# Nanobody mutations against a MarR/EmrR family regulator

The target is a MarR/EmrR family transcriptional regulator from Actinomycetes.

Target sequence: MADQMSRSELSDELGRQLRTPFDQVLTDSNRLRIQAALHGLPQSGSIRFTALAKALGLSDGNLSAHLAVLAEVGYVSAEETYTGKRRTRWFSATAMGREAFEGHVQALRIIVDSAKLAERD

Its site combines a loop at P21 to Q24 with helical residues, among them the hydrophobic V25, V69, V73 and M96 and the acidic E72 and E99. The binder is a nanobody, numbered sequentially along its chain.

Starting nanobody: QVQLQESGGGLVQPGGSLRLSCAASGSIDNVYYMGWYRQAPGKQREPVAISESNGFTVYAEPVKGRFTISRDNAQNKVYLQMNSLKPEDTAVYYCWLFNYDTGARSWGQGTQVTVSS

This is the structural model for those sequences.
Amino acid sequence: MADQMSRSELSDELGRQLRTPFDQVLTDSNRLRIQAALHGLPQSGSIRFTALAKALGLSDGNLSAHLAVLAEVGYVSAEETYTGKRRTRWFSATAMGREAFEGHVQALRIIVDSAKLAERD
Amino acid sequence: QVQLQESGGGLVQPGGSLRLSCAASGSIDNVYYMGWYRQAPGKQREPVAISESNGFTVYAEPVKGRFTISRDNAQNKVYLQMNSLKPEDTAVYYCWLFNYDTGARSWGQGTQVTVSS
């Protein structure tokens, strides 16, 4: 029986799929984790800065710098609330950020799926 | 320093189309995002569409399916094809450049798009 898994050329379709571009902002592992955490919040919810830093094990400076990049490209938004004079900042994924995260994950998924094609599903 | 110049704005009827163009001058490398923001009267500037040199693109929800961003890396240009325009698309549209390694950014002067009958 002819088996093409180990000696085949790539199909035109698979080659095209593998060229699906990564989002370079999300190739940074910390920014990917930040966006993933915000993406996973129910009903486009928000999380306060300190909770996000604690959950991801990031210093305040590191988290702040990455959030600034994500906000600049429009992937996260920030809101402020006050309890008396105490300010709390809340972060959430924007619709654009959700779309960008899903596109980046799709590019990664194509690579994982190509390994499964070699195993014959 | 990178300078940005937009063109292609104007007055158009609802349902019409416009194509915006932005030329970047100066030194650009592959770490730059190029894209479009817009600002309607009395509102905050908001992202519309972003493109990377590798072909990655992302769109704001209100424009998905109607607007298409494209990029000419050889000439350092970015375009925004705007179809099926609606009055709520009326805004000043800004070309935008962002270096994700350094945090440096540049804005164009803006071009007015008005959708009115």

All structures and binding changes here are a model's predictions, not observations. Each mutant is made from, and compared with, the best nanobody so far, called the template.

1. What does Y to I at position 100, in CDR3, do? Predicted binding is reduced. The tyrosine rests against target Q24 and V25, whereas isoleucine meets target V69 instead, and binder Y33 loses its hydrogen bond to target D23. The shorter, nonpolar side chain seems a poorer partner for the loop.

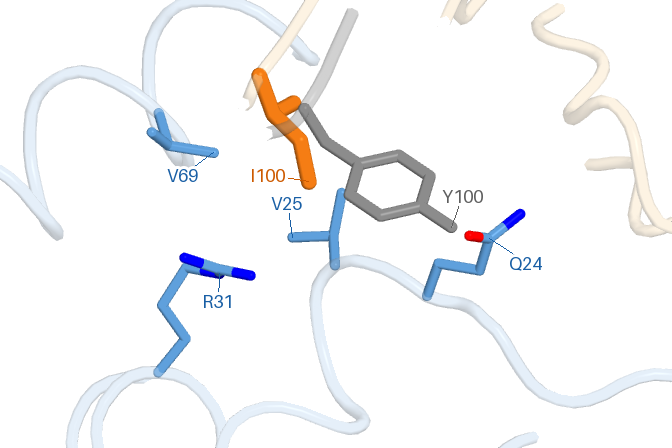
Y to I at position 100 near target Q24, V25 and V69, with the old side chain gray, the new one orange and target residues blue. Throughout, dashed lines are the polar contacts of just the one model drawn; the text follows the consensus of the predictions, so the two can differ.

2. How does F to R at position 56, in CDR2, fare? It ranks lower. The ring lies against target P21, F22, D23 and A100. Arginine adds a salt bridge to D23 and a hydrogen bond to the A100 backbone but leaves F22, suggesting that flat hydrophobic packing is worth more here.

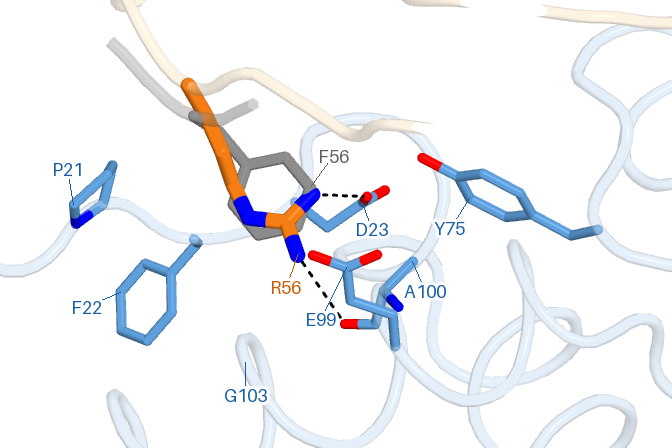
F to R at position 56, with target P21, F22, D23 and A100.

3. What follows from Y to F at position 33, in CDR1, with G to A at position 55, in CDR2? Predicted binding is greatly reduced, and the model cannot place the nanobody reliably. Phenylalanine lacks the hydroxyl of a tyrosine that hydrogen-bonded to target D23 and the V25 backbone, while alanine may strain the turn near target P21. Either could be responsible.

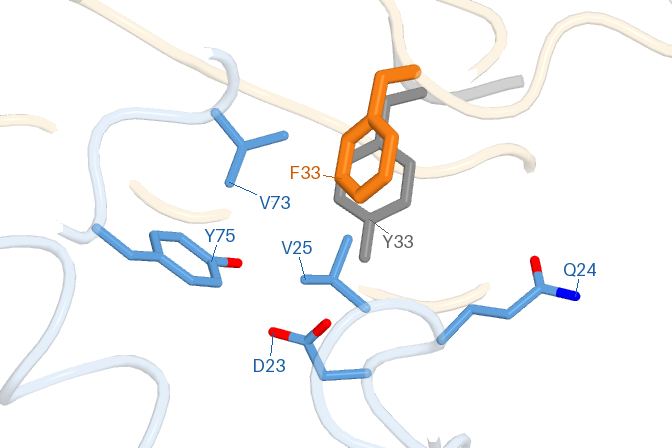
Y to F at position 33, with target D23, V25 and V73.

4. What about V to I at position 58 with Y to R at position 59, both in CDR2? Predicted binding is improved, and this mutant becomes the template. Isoleucine keeps valine's packing against target M96 and A100, though not Y75 and E99. Arginine only grazes target M96, as tyrosine did, and also E99. Extra hydrophobic bulk or a positive charge near E99 might help, but their effects cannot be separated.

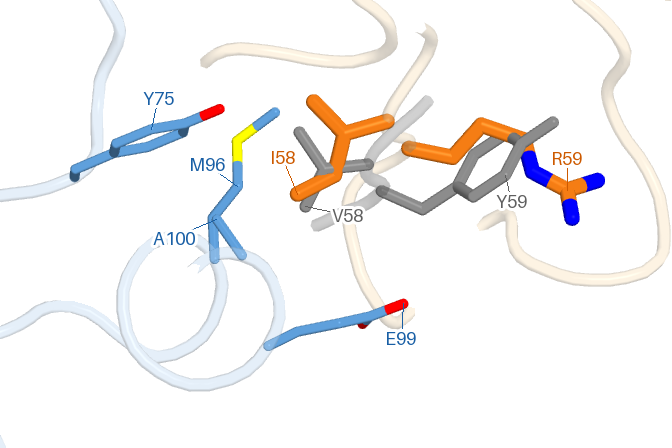
V to I at position 58 and Y to R at position 59, with target Y75, M96, E99 and A100.

5. How does the complex respond to F to W at position 98, in CDR3? The mutation is predicted to destabilize it severely. Phenylalanine sits against target V69, E72 and V73, while tryptophan yields no dependable binding arrangement. The larger ring may not fit against this helix.

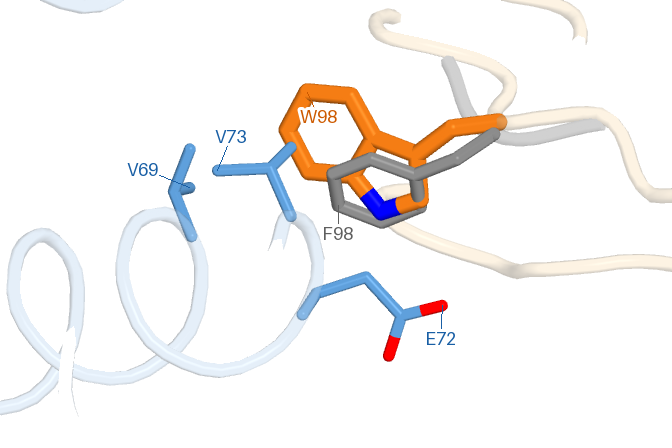
F to W at position 98, overlaid on the template's pose, with target V69, E72 and V73.

6. What is the effect of Y to F at position 100? It is predicted to impair binding. Like isoleucine, phenylalanine trades target Q24 and V25 for V69. Only the hydroxyl is missing, so that group probably helps hold the ring by the loop.

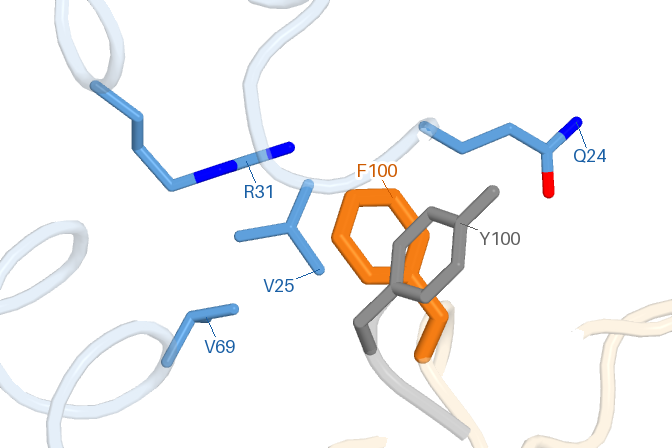
Y to F at position 100, with target Q24, V25 and V69.

7. Where do Y to R at position 33 and F to M at position 56 lead? The mutant ranks far lower, with its placement uncertain. Arginine puts a charge where tyrosine packed against target V25 and V73, and methionine removes the ring from target P21 to D23. Both are plausible costs.

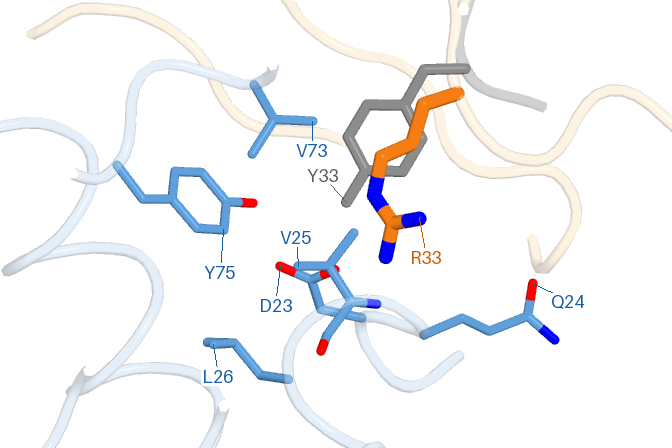
Y to R at position 33, overlaid on the template's pose, with target D23, V25 and V73.

8. What happens with F to L at position 56 and F to V at position 98? By the model, this mutant is much less likely to bind, and it has no trustworthy pose. Both positions stay hydrophobic, but smaller side chains may fail to cover the target's P21 loop, its V69 to V73 surface, or both.

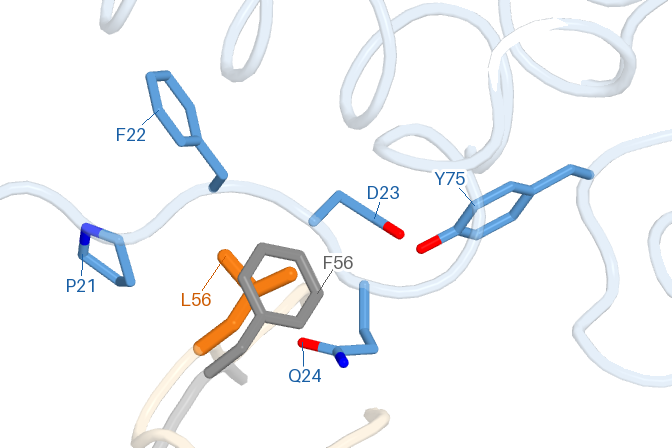
F to L at position 56, with target P21, F22 and D23.

9. What does N to D at position 54, in CDR2, bring? Predicted binding is reduced. Asparagine packs against target P21 and hydrogen-bonds to the F22 backbone; aspartate merely brushes the loop, and binder F56 loses P21 too. Aspartate lacks the amide's hydrogen-bond donor and adds negative charge near target D23, which may explain the drop.

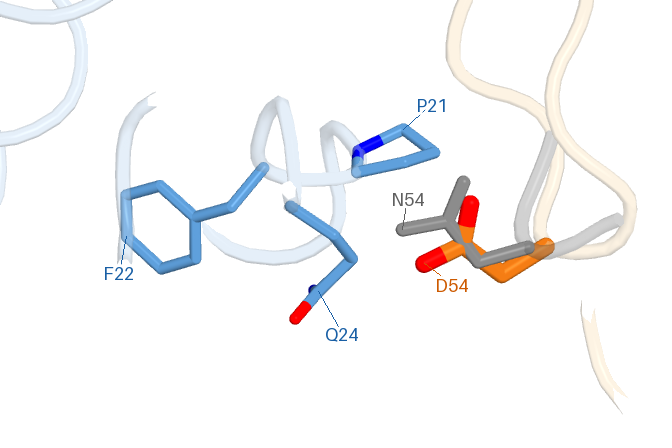
N to D at position 54, with target P21, F22 and Q24.

10. How does R to D at position 105, in CDR3, turn out? It is predicted to impair binding severely, and no convincing complex emerges. Arginine forms a salt bridge with target E72, so the reversal probably replaces attraction with repulsion.

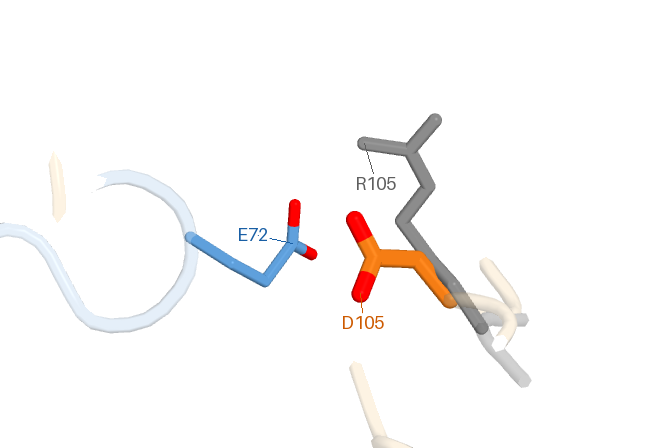
R to D at position 105, overlaid on the template's pose, with target E72.

11. What comes of E to S at position 52, in CDR2, with F to G at position 98? The pair ranks far lower. Serine hydrogen-bonds to target Q24 but gives up glutamate's packing against D23 and Q24. Glycine makes no lasting contact where the ring covered target V69, E72 and V73. That bare patch is a likely cost, though serine may contribute.

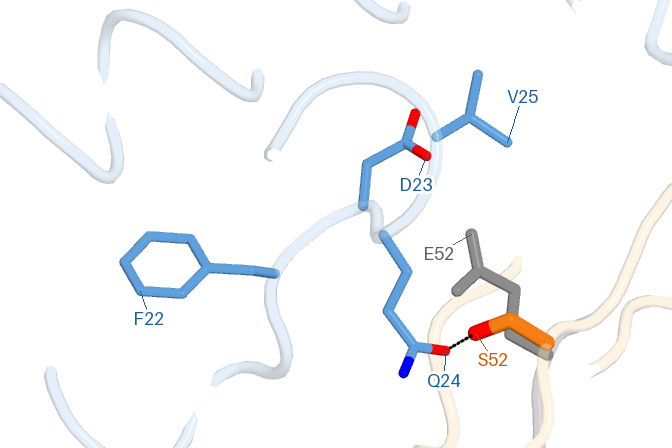
E to S at position 52, with target D23, Q24 and V25.

12. What does I to M at position 58 do? Predicted binding is essentially unchanged, so isoleucine stays. Methionine keeps target M96 and A100 and also reaches E99, while binder I50 shifts from target V73 to Y75. This spot appears to accept either hydrophobic shape.

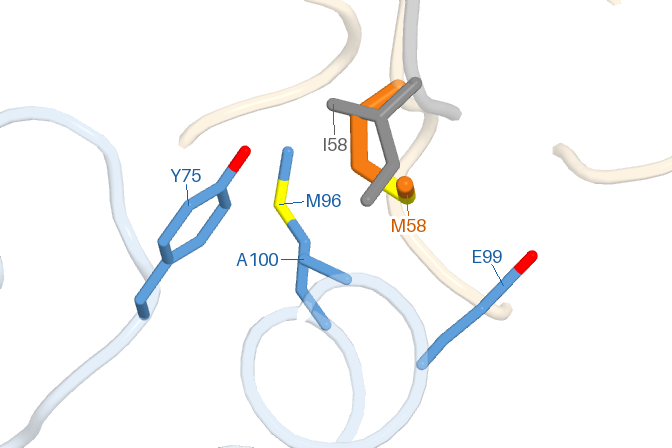
I to M at position 58, with target M96, E99 and A100.

13. How does Y to I at position 33 fare? It is predicted to stabilize the complex, giving a new template. Tyrosine hydrogen-bonds to target D23 and packs against V25 and V73, whereas isoleucine only skims those valines. The contacts do not explain the gain, but the hydrogen bond is evidently dispensable.

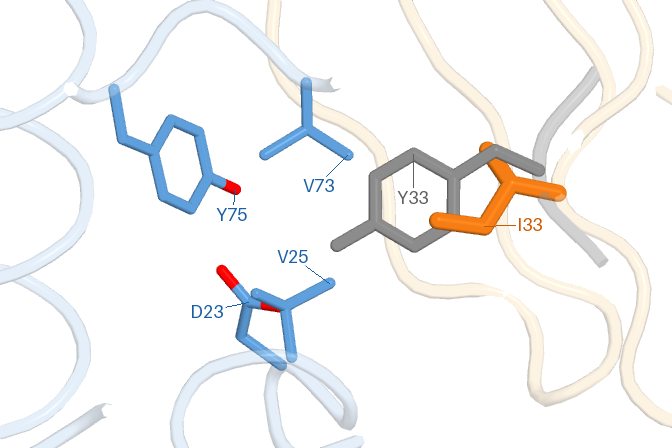
Y to I at position 33, with target D23, V25 and V73.

14. What results from E to K at position 52 with N to Q at position 54? Predicted binding is sharply reduced. Lysine replaces a like-charge pairing with a salt bridge to target D23 and hydrogen-bonds to Y75. However, the original residues' hydrogen bonds to the target's Q24 and F22 backbone disappear, and binder F56 leaves F22. Close fit to the loop may matter more than matching its charge.

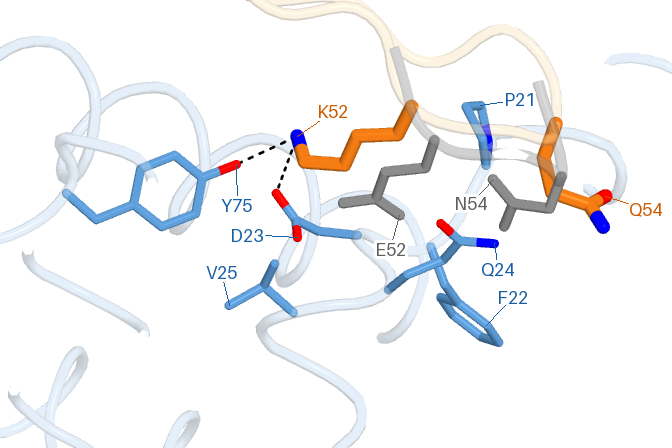
E to K at position 52 and N to Q at position 54, with target P21 to V25 and Y75.

15. What about Y to W at position 100? It ranks far lower. In this template, tyrosine hydrogen-bonds to target Q24. Tryptophan packs against Q24 and V25 without that bond, and binder N54 and I58 shed contacts. The missing hydroxyl and extra bulk may both count.

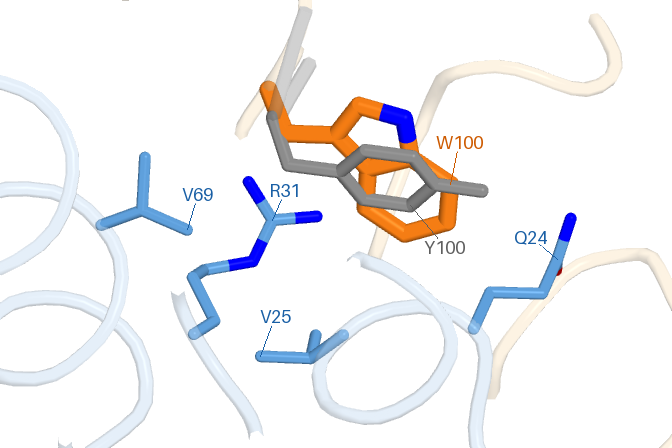
Y to W at position 100, with target Q24, V25 and V69.

16. What is the effect of W to R at position 96, in CDR3? The mutant is less likely to bind, by the model. Tryptophan hydrogen-bonds to target E72 and packs against E72 and V73. Arginine offers just a salt bridge to E72, and binder F98 also loses V73, so the charge apparently cannot repay the lost packing.

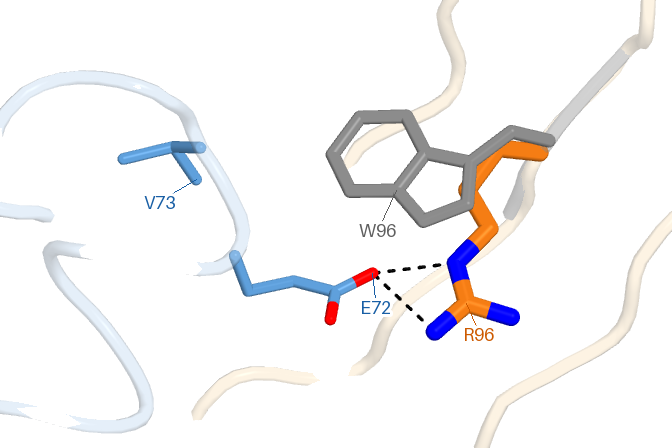
W to R at position 96, with target E72 and V73.

17. What happens with E to H at position 52 and W to K at position 96? Together they are predicted to impair binding. Histidine keeps glutamate's hydrogen bond to the target's Q24 backbone and adds V25. Lysine forms a salt bridge with target E72 but, like arginine, leaves V73. That loss may be the cause; histidine's own effect is unknown.

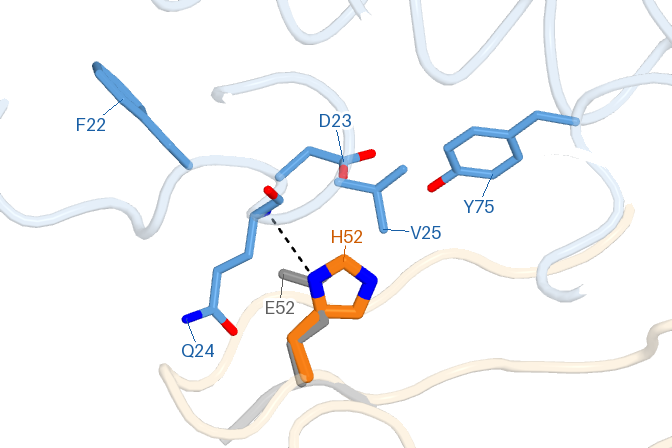
E to H at position 52, with target D23, Q24 and V25.

The best design is mutant 13, which carries Y to I at position 33, V to I at position 58 and Y to R at position 59. Its predicted binding is greatly improved over the start, and its interface is modelled with confidence.

Final nanobody: QVQLQESGGGLVQPGGSLRLSCAASGSIDNVYIMGWYRQAPGKQREPVAISESNGFTIRAEPVKGRFTISRDNAQNKVYLQMNSLKPEDTAVYYCWLFNYDTGARSWGQGTQVTVSS

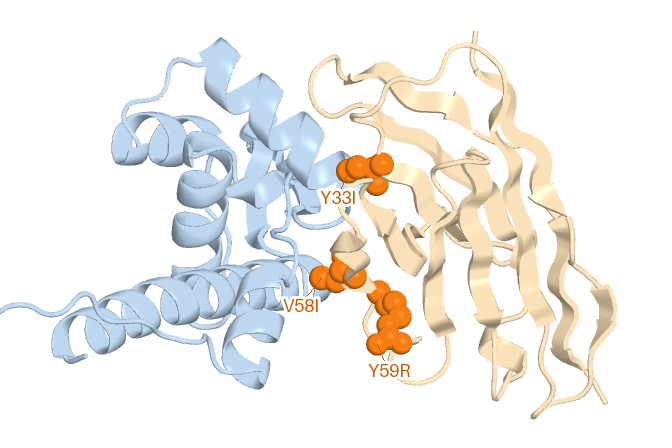
The final complex, with the target pale blue, the binder pale orange and side chains that differ from the start as orange spheres.

Against the target's helix at V69 to V73, the predictions favor tryptophan at binder position 96, phenylalanine at 98 and a positive charge at 105 facing E72. Along the target's P21 to Q24 loop, they favor binder F56 for packing, N54 for its backbone hydrogen bond and Y100 for its hydroxyl. Binder E52 also bonds to that backbone, though it is never changed alone. Binder position 58 suits isoleucine or methionine against target M96, with R59 alongside, and position 33 prefers isoleucine to tyrosine.

The predictions argue against enlarging the rings at binder positions 98 and 100, putting acids at 54 or 105, and trading aromatic packing for a salt bridge, despite the target's acidic side chains.